Designing a minibinder for a PRC-barrel domain containing protein

A methionine on one of the target's strands stands out at this site, with several side chains of the starting binder gathered around it. The target is a PRC-barrel domain containing protein, and the minibinder has 82 residues. Everything said here about binding is deduced from computed structures, and neither the structures nor the outcomes were measured.

Target sequence: MTQQRDDSQDLLEKLGDTNLMLSDPGEDIRGRKVVDANGQDIGHVSALFIDKSERKIRFLQVGAGGFLGIGEREFFVPIEDVSSTSHSEVHISHNRDQVIAAPHFDPKLTTKYDRNFFYPYYGYYGITPYWGGGMY

Starting binder: MTIEEMKKEIIRILKFYAKDKEILEKFINSVSDEDIKDAYDYFMEPKDIKDGNVVLFEFDGKGEEEKFKFFFKLAKYEAKAQ

Predicted structure:
Amino acid sequence: MTQQRDDSQDLLEKLGDTNLMLSDPGEDIRGRKVVDANGQDIGHVSALFIDKSERKIRFLQVGAGGFLGIGEREFFVPIEDVSSTSHSEVHISHNRDQVIAAPHFDPKLTTKYDRNFFYPYYGYYGITPYWGGGMY
Amino acid sequence: MTIEEMKKEIIRILKFYAKDKEILEKFINSVSDEDIKDAYDYFMEPKDIKDGNVVLFEFDGKGEEEKFKFFFKLAKYEAKAQ
């Protein structure tokens, strides 16, 4: 049995599944079009995953409409990959093929969105995890 | 930019807080032009979310209309705090 710190602070939560709201709707990028580093449309921001302990958005869940070849339609992109935003678009630093190649997950089989779930995404995108700074 | 265009953008932003789109649209159409302009200016102000910092709060009001009123009230107060 692996002993883990059983703490809600280890989880990211989907904003829409909480009783929380952003105080400024203009900061809420859900529904905005996601555009890759080459200007290609990837899809839209379908959810925000938040870190309640530090009050930060950590991941975007991106819903891809119509371009999937094999039925995968949701992708996680770390907030650090966002290069700019406007009222209608979110621009990210990776291209469409790179987003599609990120670690796969099955929403039906995913029961916890904890640090172990997100760790491979940080490795893939080359970003230091928010909990441990380049840790092992 | 016309008032109707501003209303469309505000609806696009607030739809994620709306279980009933009809209630949101009815609310927006009931708001004065001045309050629409204030809300549009506040909501469309450039924001830097790259660091992921946000202000989160627990809404304890009743129903969706009270939620939309809260957002517009905040926008009005921010417009006056100039």

Each mutant is compared with the parent sequence, the best design up to that point. All changes are in the binder.

1. What does F16L/V55E do, given that F16 rests on target R30 and G31, and V55 pairs its backbone with target S23? Prediction: The mutant scores above the starting design and becomes the parent sequence. L16 lies against target D28 and R30, while E55 keeps the pairing. Leucine may fit better, or glutamate may suit the polar surroundings, but their effects cannot be separated.

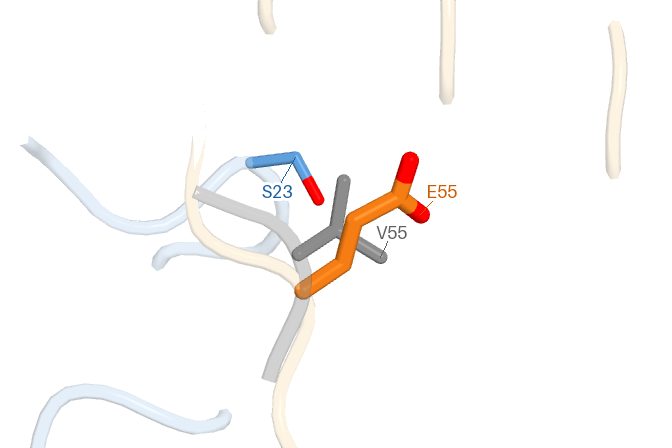
V55E beside target S23, with the old side chain gray, the new one orange and the target blue. Here and below, any dashes link polar atoms that lie close in one sampled model; a bond that most other predictions lack is treated as absent in the text.

2. How does R12H/G52W/L56Y fare, when R12 and G52 hydrogen-bond to the backbones of target H87 and I57 respectively, and L56 touches target L22, I50 and R55? Prediction: It scores far below the parent sequence. The binder cannot be placed reliably on the target. Large rings at 52 and 56 may crowd places where the chains run close together.

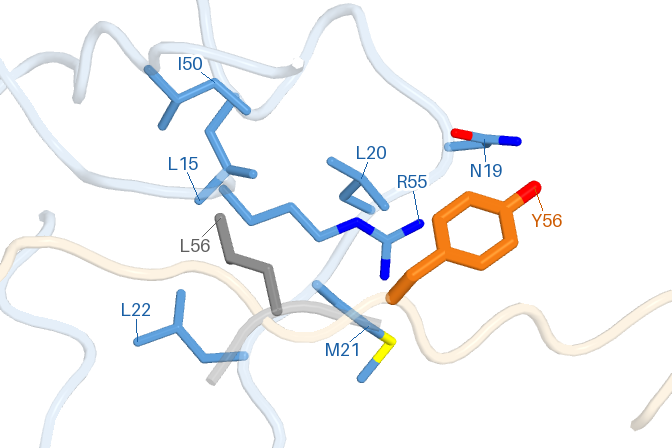
L56Y laid onto the parent's pose, near target L20, L22, I50 and R55.

3. What follows from I13L/F57A, where I13 meets target P25, and F57 covers target M21, L22 and S23? Prediction: The pair is advantageous and is carried forward. L13 still meets P25. A57 gives up the ring's packing but retains a backbone hydrogen bond to target M21, suggesting that the backbone matters more than the side chain here.

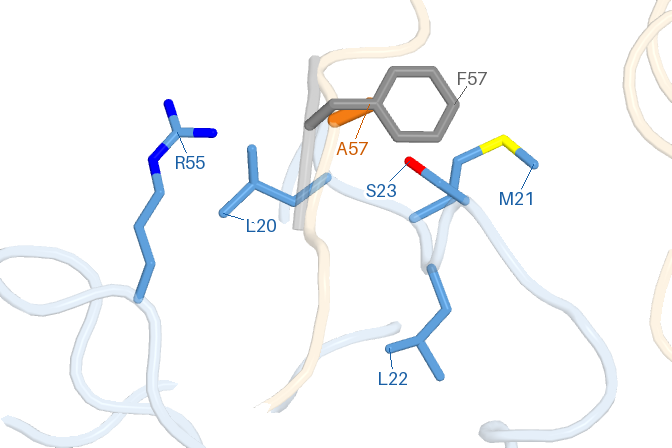
F57A with target L20, M21, L22, S23 and R55.

4. With I49 against target E27, I29 and T85, and F59 against target M21, what comes of I49T/F59W? Prediction: This mutant scores below the parent sequence. T49 only grazes target I79, V82 and T85, whereas W59 keeps the old contacts. The likelier cost is a smaller, more polar residue filling isoleucine's space poorly.

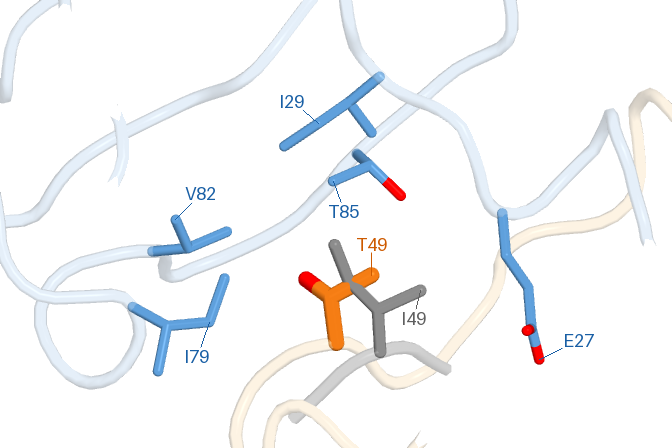
I49T among target E27, I29, I79, V82 and T85.

5. F43 leans on target P25, and E55 makes backbone hydrogen bonds with target S23 and E27. What about F43Q/E55H? Prediction: The changes are tolerated, scoring about level, and are not kept. Q43 still reaches P25, and H55 preserves the backbone bonds while adding a hydrogen bond to E27. Gains may offset losses, such as the bond between binder Y17 and target D28.

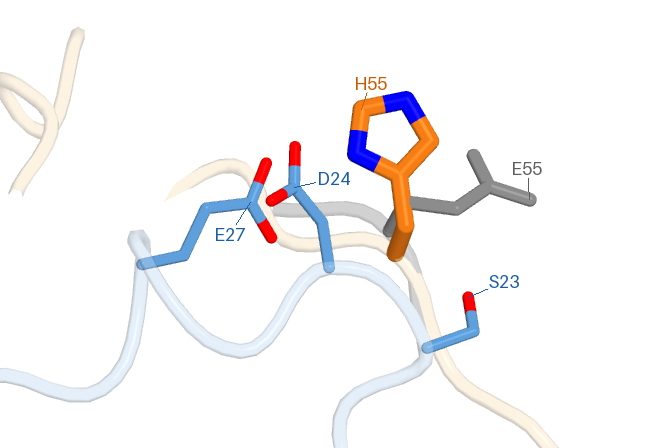
E55H next to target S23, D24 and E27.

6. What is the effect of F43T/K47H, which replaces the ring on target P25 and a lysine salt-bridged to target D24? Prediction: The pair is damaging. T43 leaves P25, and H47 offers D24 a hydrogen bond in place of the salt bridge. Binder L14 also loses P25, so thinner cover of that proline may contribute.

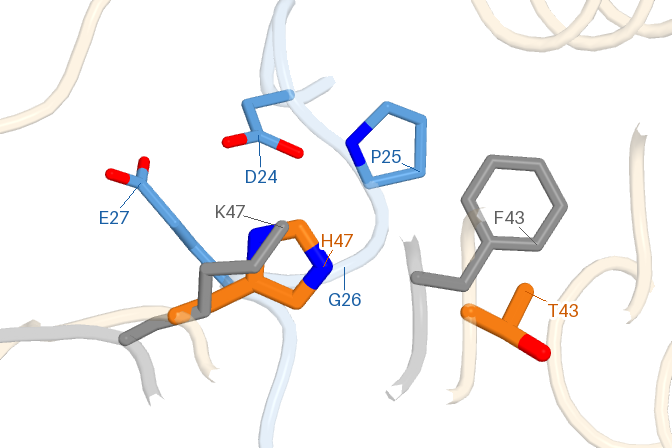
K47H and F43T with target D24, P25, G26 and E27.

7. V54 nestles against target L22, E27 and I57, and E55 pairs with target S23. How does V54N/E55Y compare? Prediction: It falls far below the parent sequence, with no dependable binding arrangement. Polar asparagine plausibly suits the leucine and isoleucine poorly, though the tyrosine could share the blame.

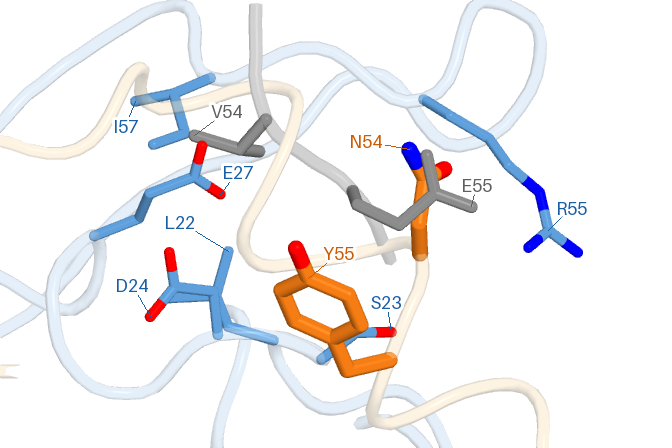
V54N and E55Y laid onto the parent's pose, near target L22, S23, E27 and I57.

8. What happens with K50T/F71T/L74N, when K50 has no steady partner, F71 spans target M21, S23 and P25, and L74 brushes target S23? Prediction: The combination is damaging. T50 picks up target V82, but T71 holds only P25 and N74 makes no lasting contact. Losing the broad aromatic surface is a likely cause.

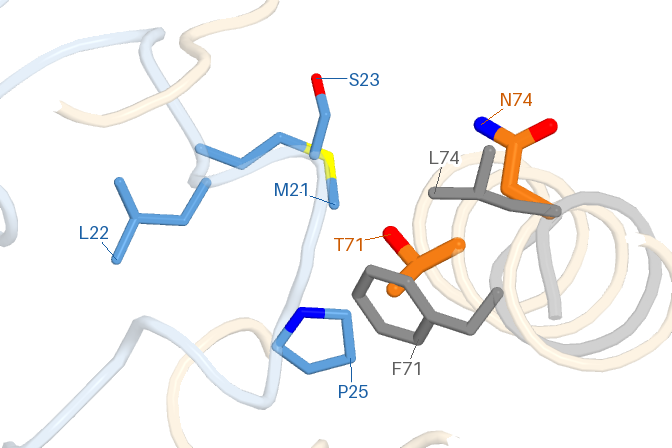
F71T and L74N with target M21, L22, S23 and P25.

9. L16 touches target R30, K50 lacks a stable contact, and E55 runs alongside target S23. Where does L16V/K50L/E55N land? Prediction: It scores far below the parent sequence, and its position on the target is uncertain. No contacts are available to explain this, although asparagine generally favors strands poorly.

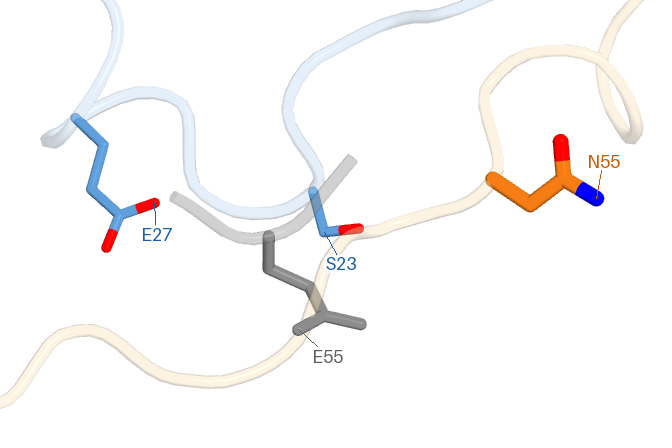
E55N laid onto the parent's pose, beside target S23 and E27.

10. What does F43L/I49M do, altering the residue on target P25 and the one on target E27, I29 and T85? Prediction: It is severely damaging. Both new side chains merely skim the target, and M49 loses I29. Both are still hydrophobic, so shape probably matters, perhaps especially isoleucine's compact branching.

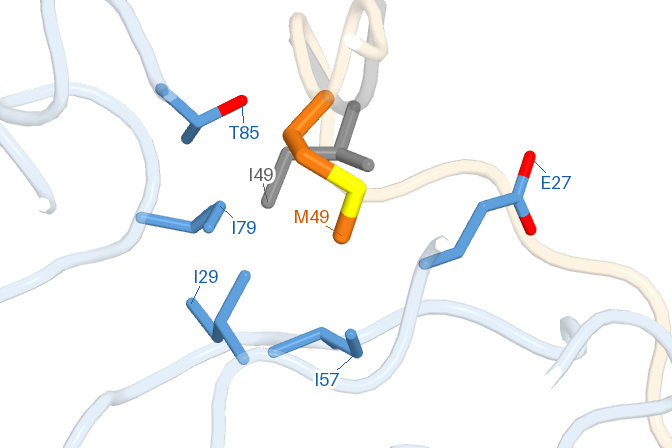
I49M among target E27, I29, I57, I79 and T85.

11. R12 bonds to the backbone of target H87, while F59 pairs with target N19 and touches target M21. How does R12M/F59Y score? Prediction: It is about even with the parent sequence, which stays. M12 loses the bond, and Y59 behaves like phenylalanine. The arginine's bond appears dispensable, and there seems to be room for the hydroxyl.

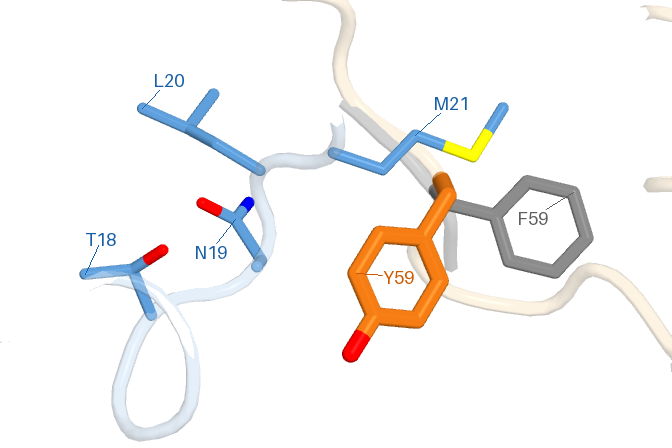
F59Y beside target T18, N19, L20 and M21.

12. What of R12V/K47A, replacing the residues that bond to target H87 and form a salt bridge with target D24? Prediction: The pair is tolerated without gain and is not adopted. Both interactions disappear, though A47 still touches target E27. Neither seems essential, although new packing by the binder's first helix may compensate.

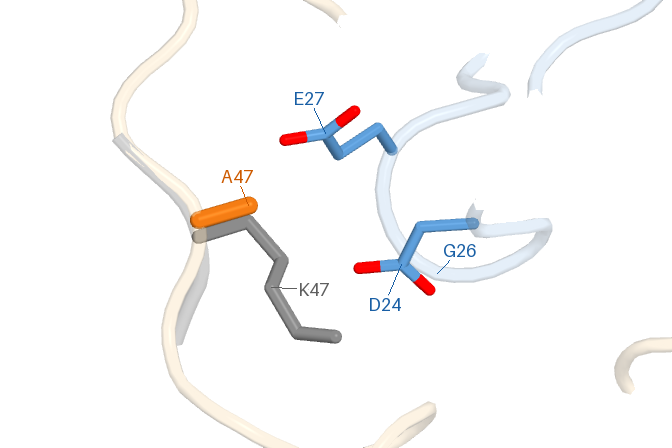
K47A with target D24, G26 and E27.

13. V54 sits on target L22, E27 and I57, and F71 on target M21, S23 and P25. What results from V54Y/F71M? Prediction: The mutant scores far below the parent sequence. No trustworthy complex emerges. Tyrosine may be too large for valine's space, and methionine may be a poor substitute for a flat ring.

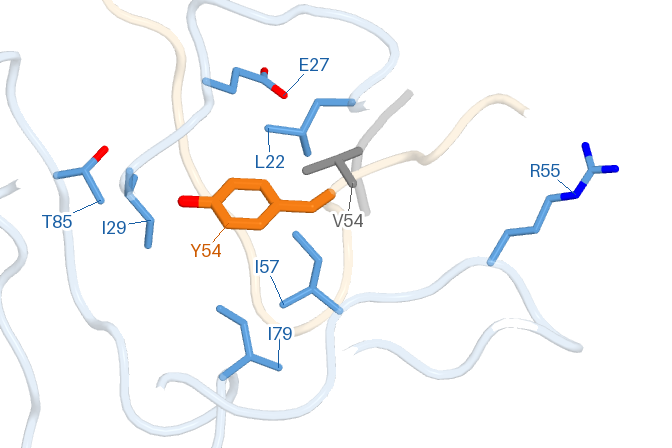
V54Y laid onto the parent's pose, near target L22, E27, I29 and I57.

14. How does G52K/V54E/E55N fare, given that G52 and E55 pair with target I57 and S23 respectively, and V54 contacts target L22, E27 and I57? Prediction: The set is strongly damaging. K52 forms a salt bridge with target E27 but loses its backbone pairing, binder E54 leaves valine's partners, and N55 adds a backbone bond to target R55. The new polar contacts apparently cannot replace the loop's original fit.

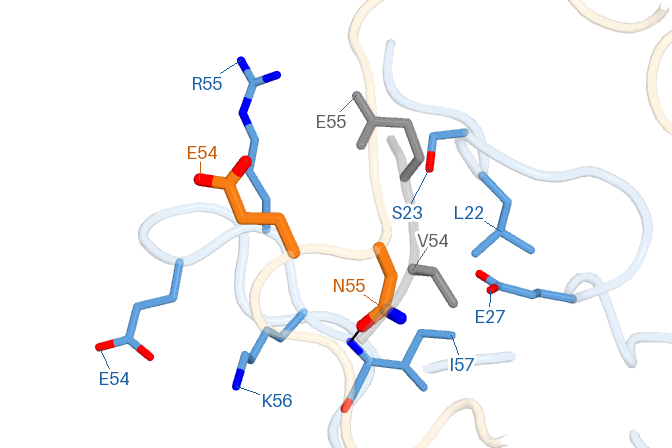
E55N and V54E near target L22, S23, E27, R55 and I57.

15. With L14 on target P25, and I49 on target E27, I29 and T85, what does L14Y/I49N bring? Prediction: It scores far below the parent sequence and finds no reliable placement. An amide is probably a poor partner for nonpolar I29, though added bulk at 14 may also count.

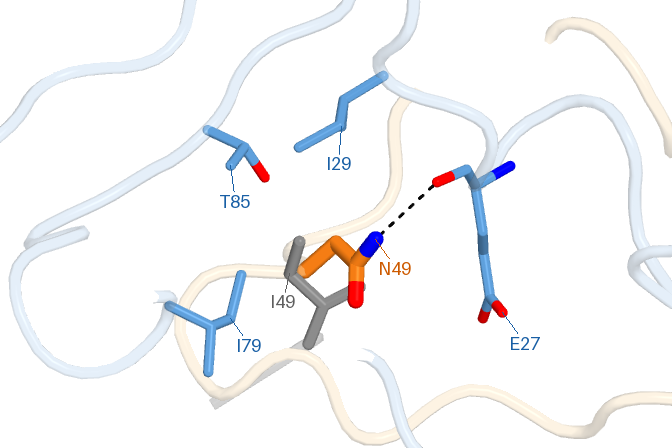
I49N with target E27, I29, I79 and T85.

16. E34 has no steady target contact, Y42 hydrogen-bonds to target D24, and E55 bonds through its backbone to target S23 and E27. What about E34K/Y42L/E55K? Prediction: The combination is advantageous and becomes the parent sequence. K55 keeps those backbone bonds, L42 only brushes D24, and K34 remains unengaged. Neither lysine forms a salt bridge with the target, but added positive charge may complement its acidic D24, E27 and D28 from a distance.

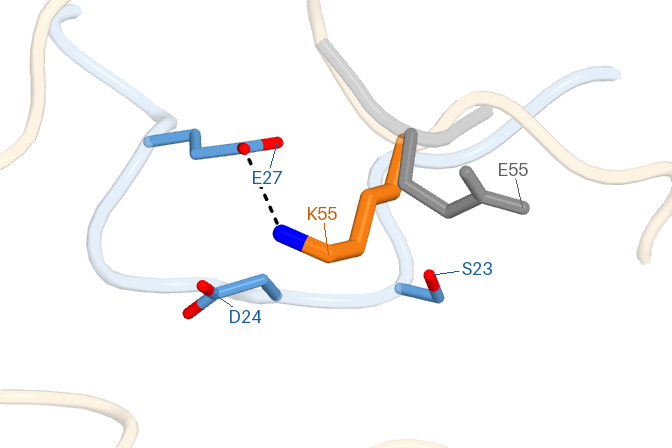
E55K next to target S23, D24 and E27.

17. K50 now lies against target V82 and S83, and F71 against target M21 and P25. How does K50F/F71V compare? Prediction: It scores far below the parent sequence. F50 has no steady contact, V71 keeps both partners, and binder F70 loses M21. Either the lost loop contact or sparser packing around the methionine could be responsible.

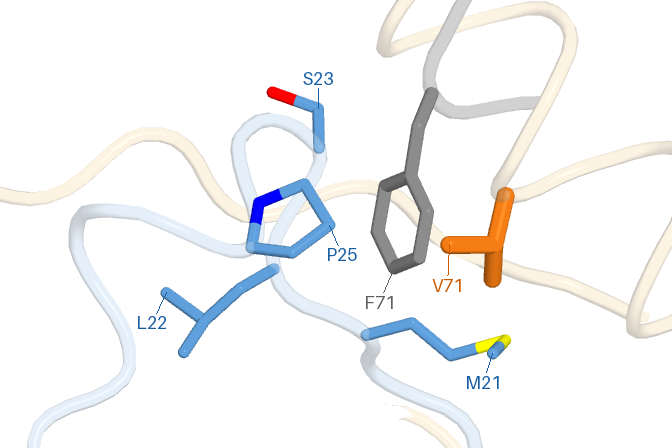
F71V with target M21, L22, S23 and P25.

The best design overall is mutant 16, which carries I13L/F16L/E34K/Y42L/V55K/F57A relative to the start. It scores far above the starting design, and its interface is predicted with confidence.

Final binder: MTIEEMKKEIIRLLKLYAKDKEILEKFINSVSDKDIKDAYDLFMEPKDIKDGNVKLAEFDGKGEEEKFKFFFKLAKYEAKAQ

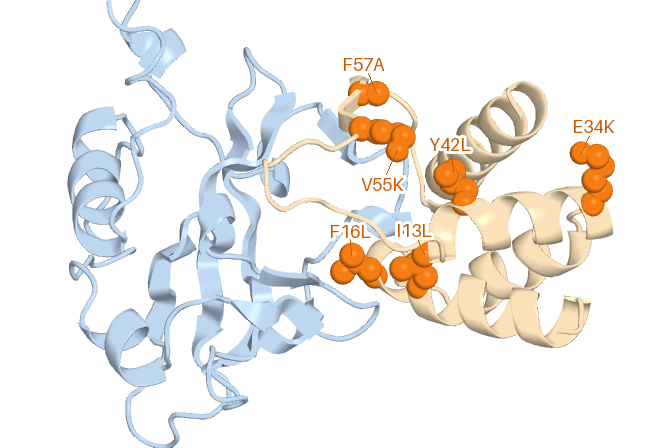
The whole final complex, with the target pale blue, the binder pale orange and side chains that differ from the start as orange spheres.

What does this target want from a binder? The predictions favor backbone pairing, with binder G52, K55, A57 and F59 bonded to target I57, S23, M21 and N19 respectively. Alanine suffices at 57, and phenylalanine or tyrosine serves at 59. Position 55 accepts glutamate, histidine or lysine, with lysine in the best design.

Around this pairing, they favor closely fitted nonpolar side chains: isoleucine at 49 against target I29, valine at 54 against target L22 and I57, leucine at 56 against target L22 and I50, and phenylalanine at 71 across target M21 and P25. Binder K50 also appears worth keeping, whereas the polar contacts of binder R12 and K47 seem optional.

They disfavor replacing glycine at 52, polar or bulky residues at 54, polar or flexible ones at 49, asparagine at 55, and losing the ring at 71. Every mutant combines several changes, so these preferences for single positions remain inferences.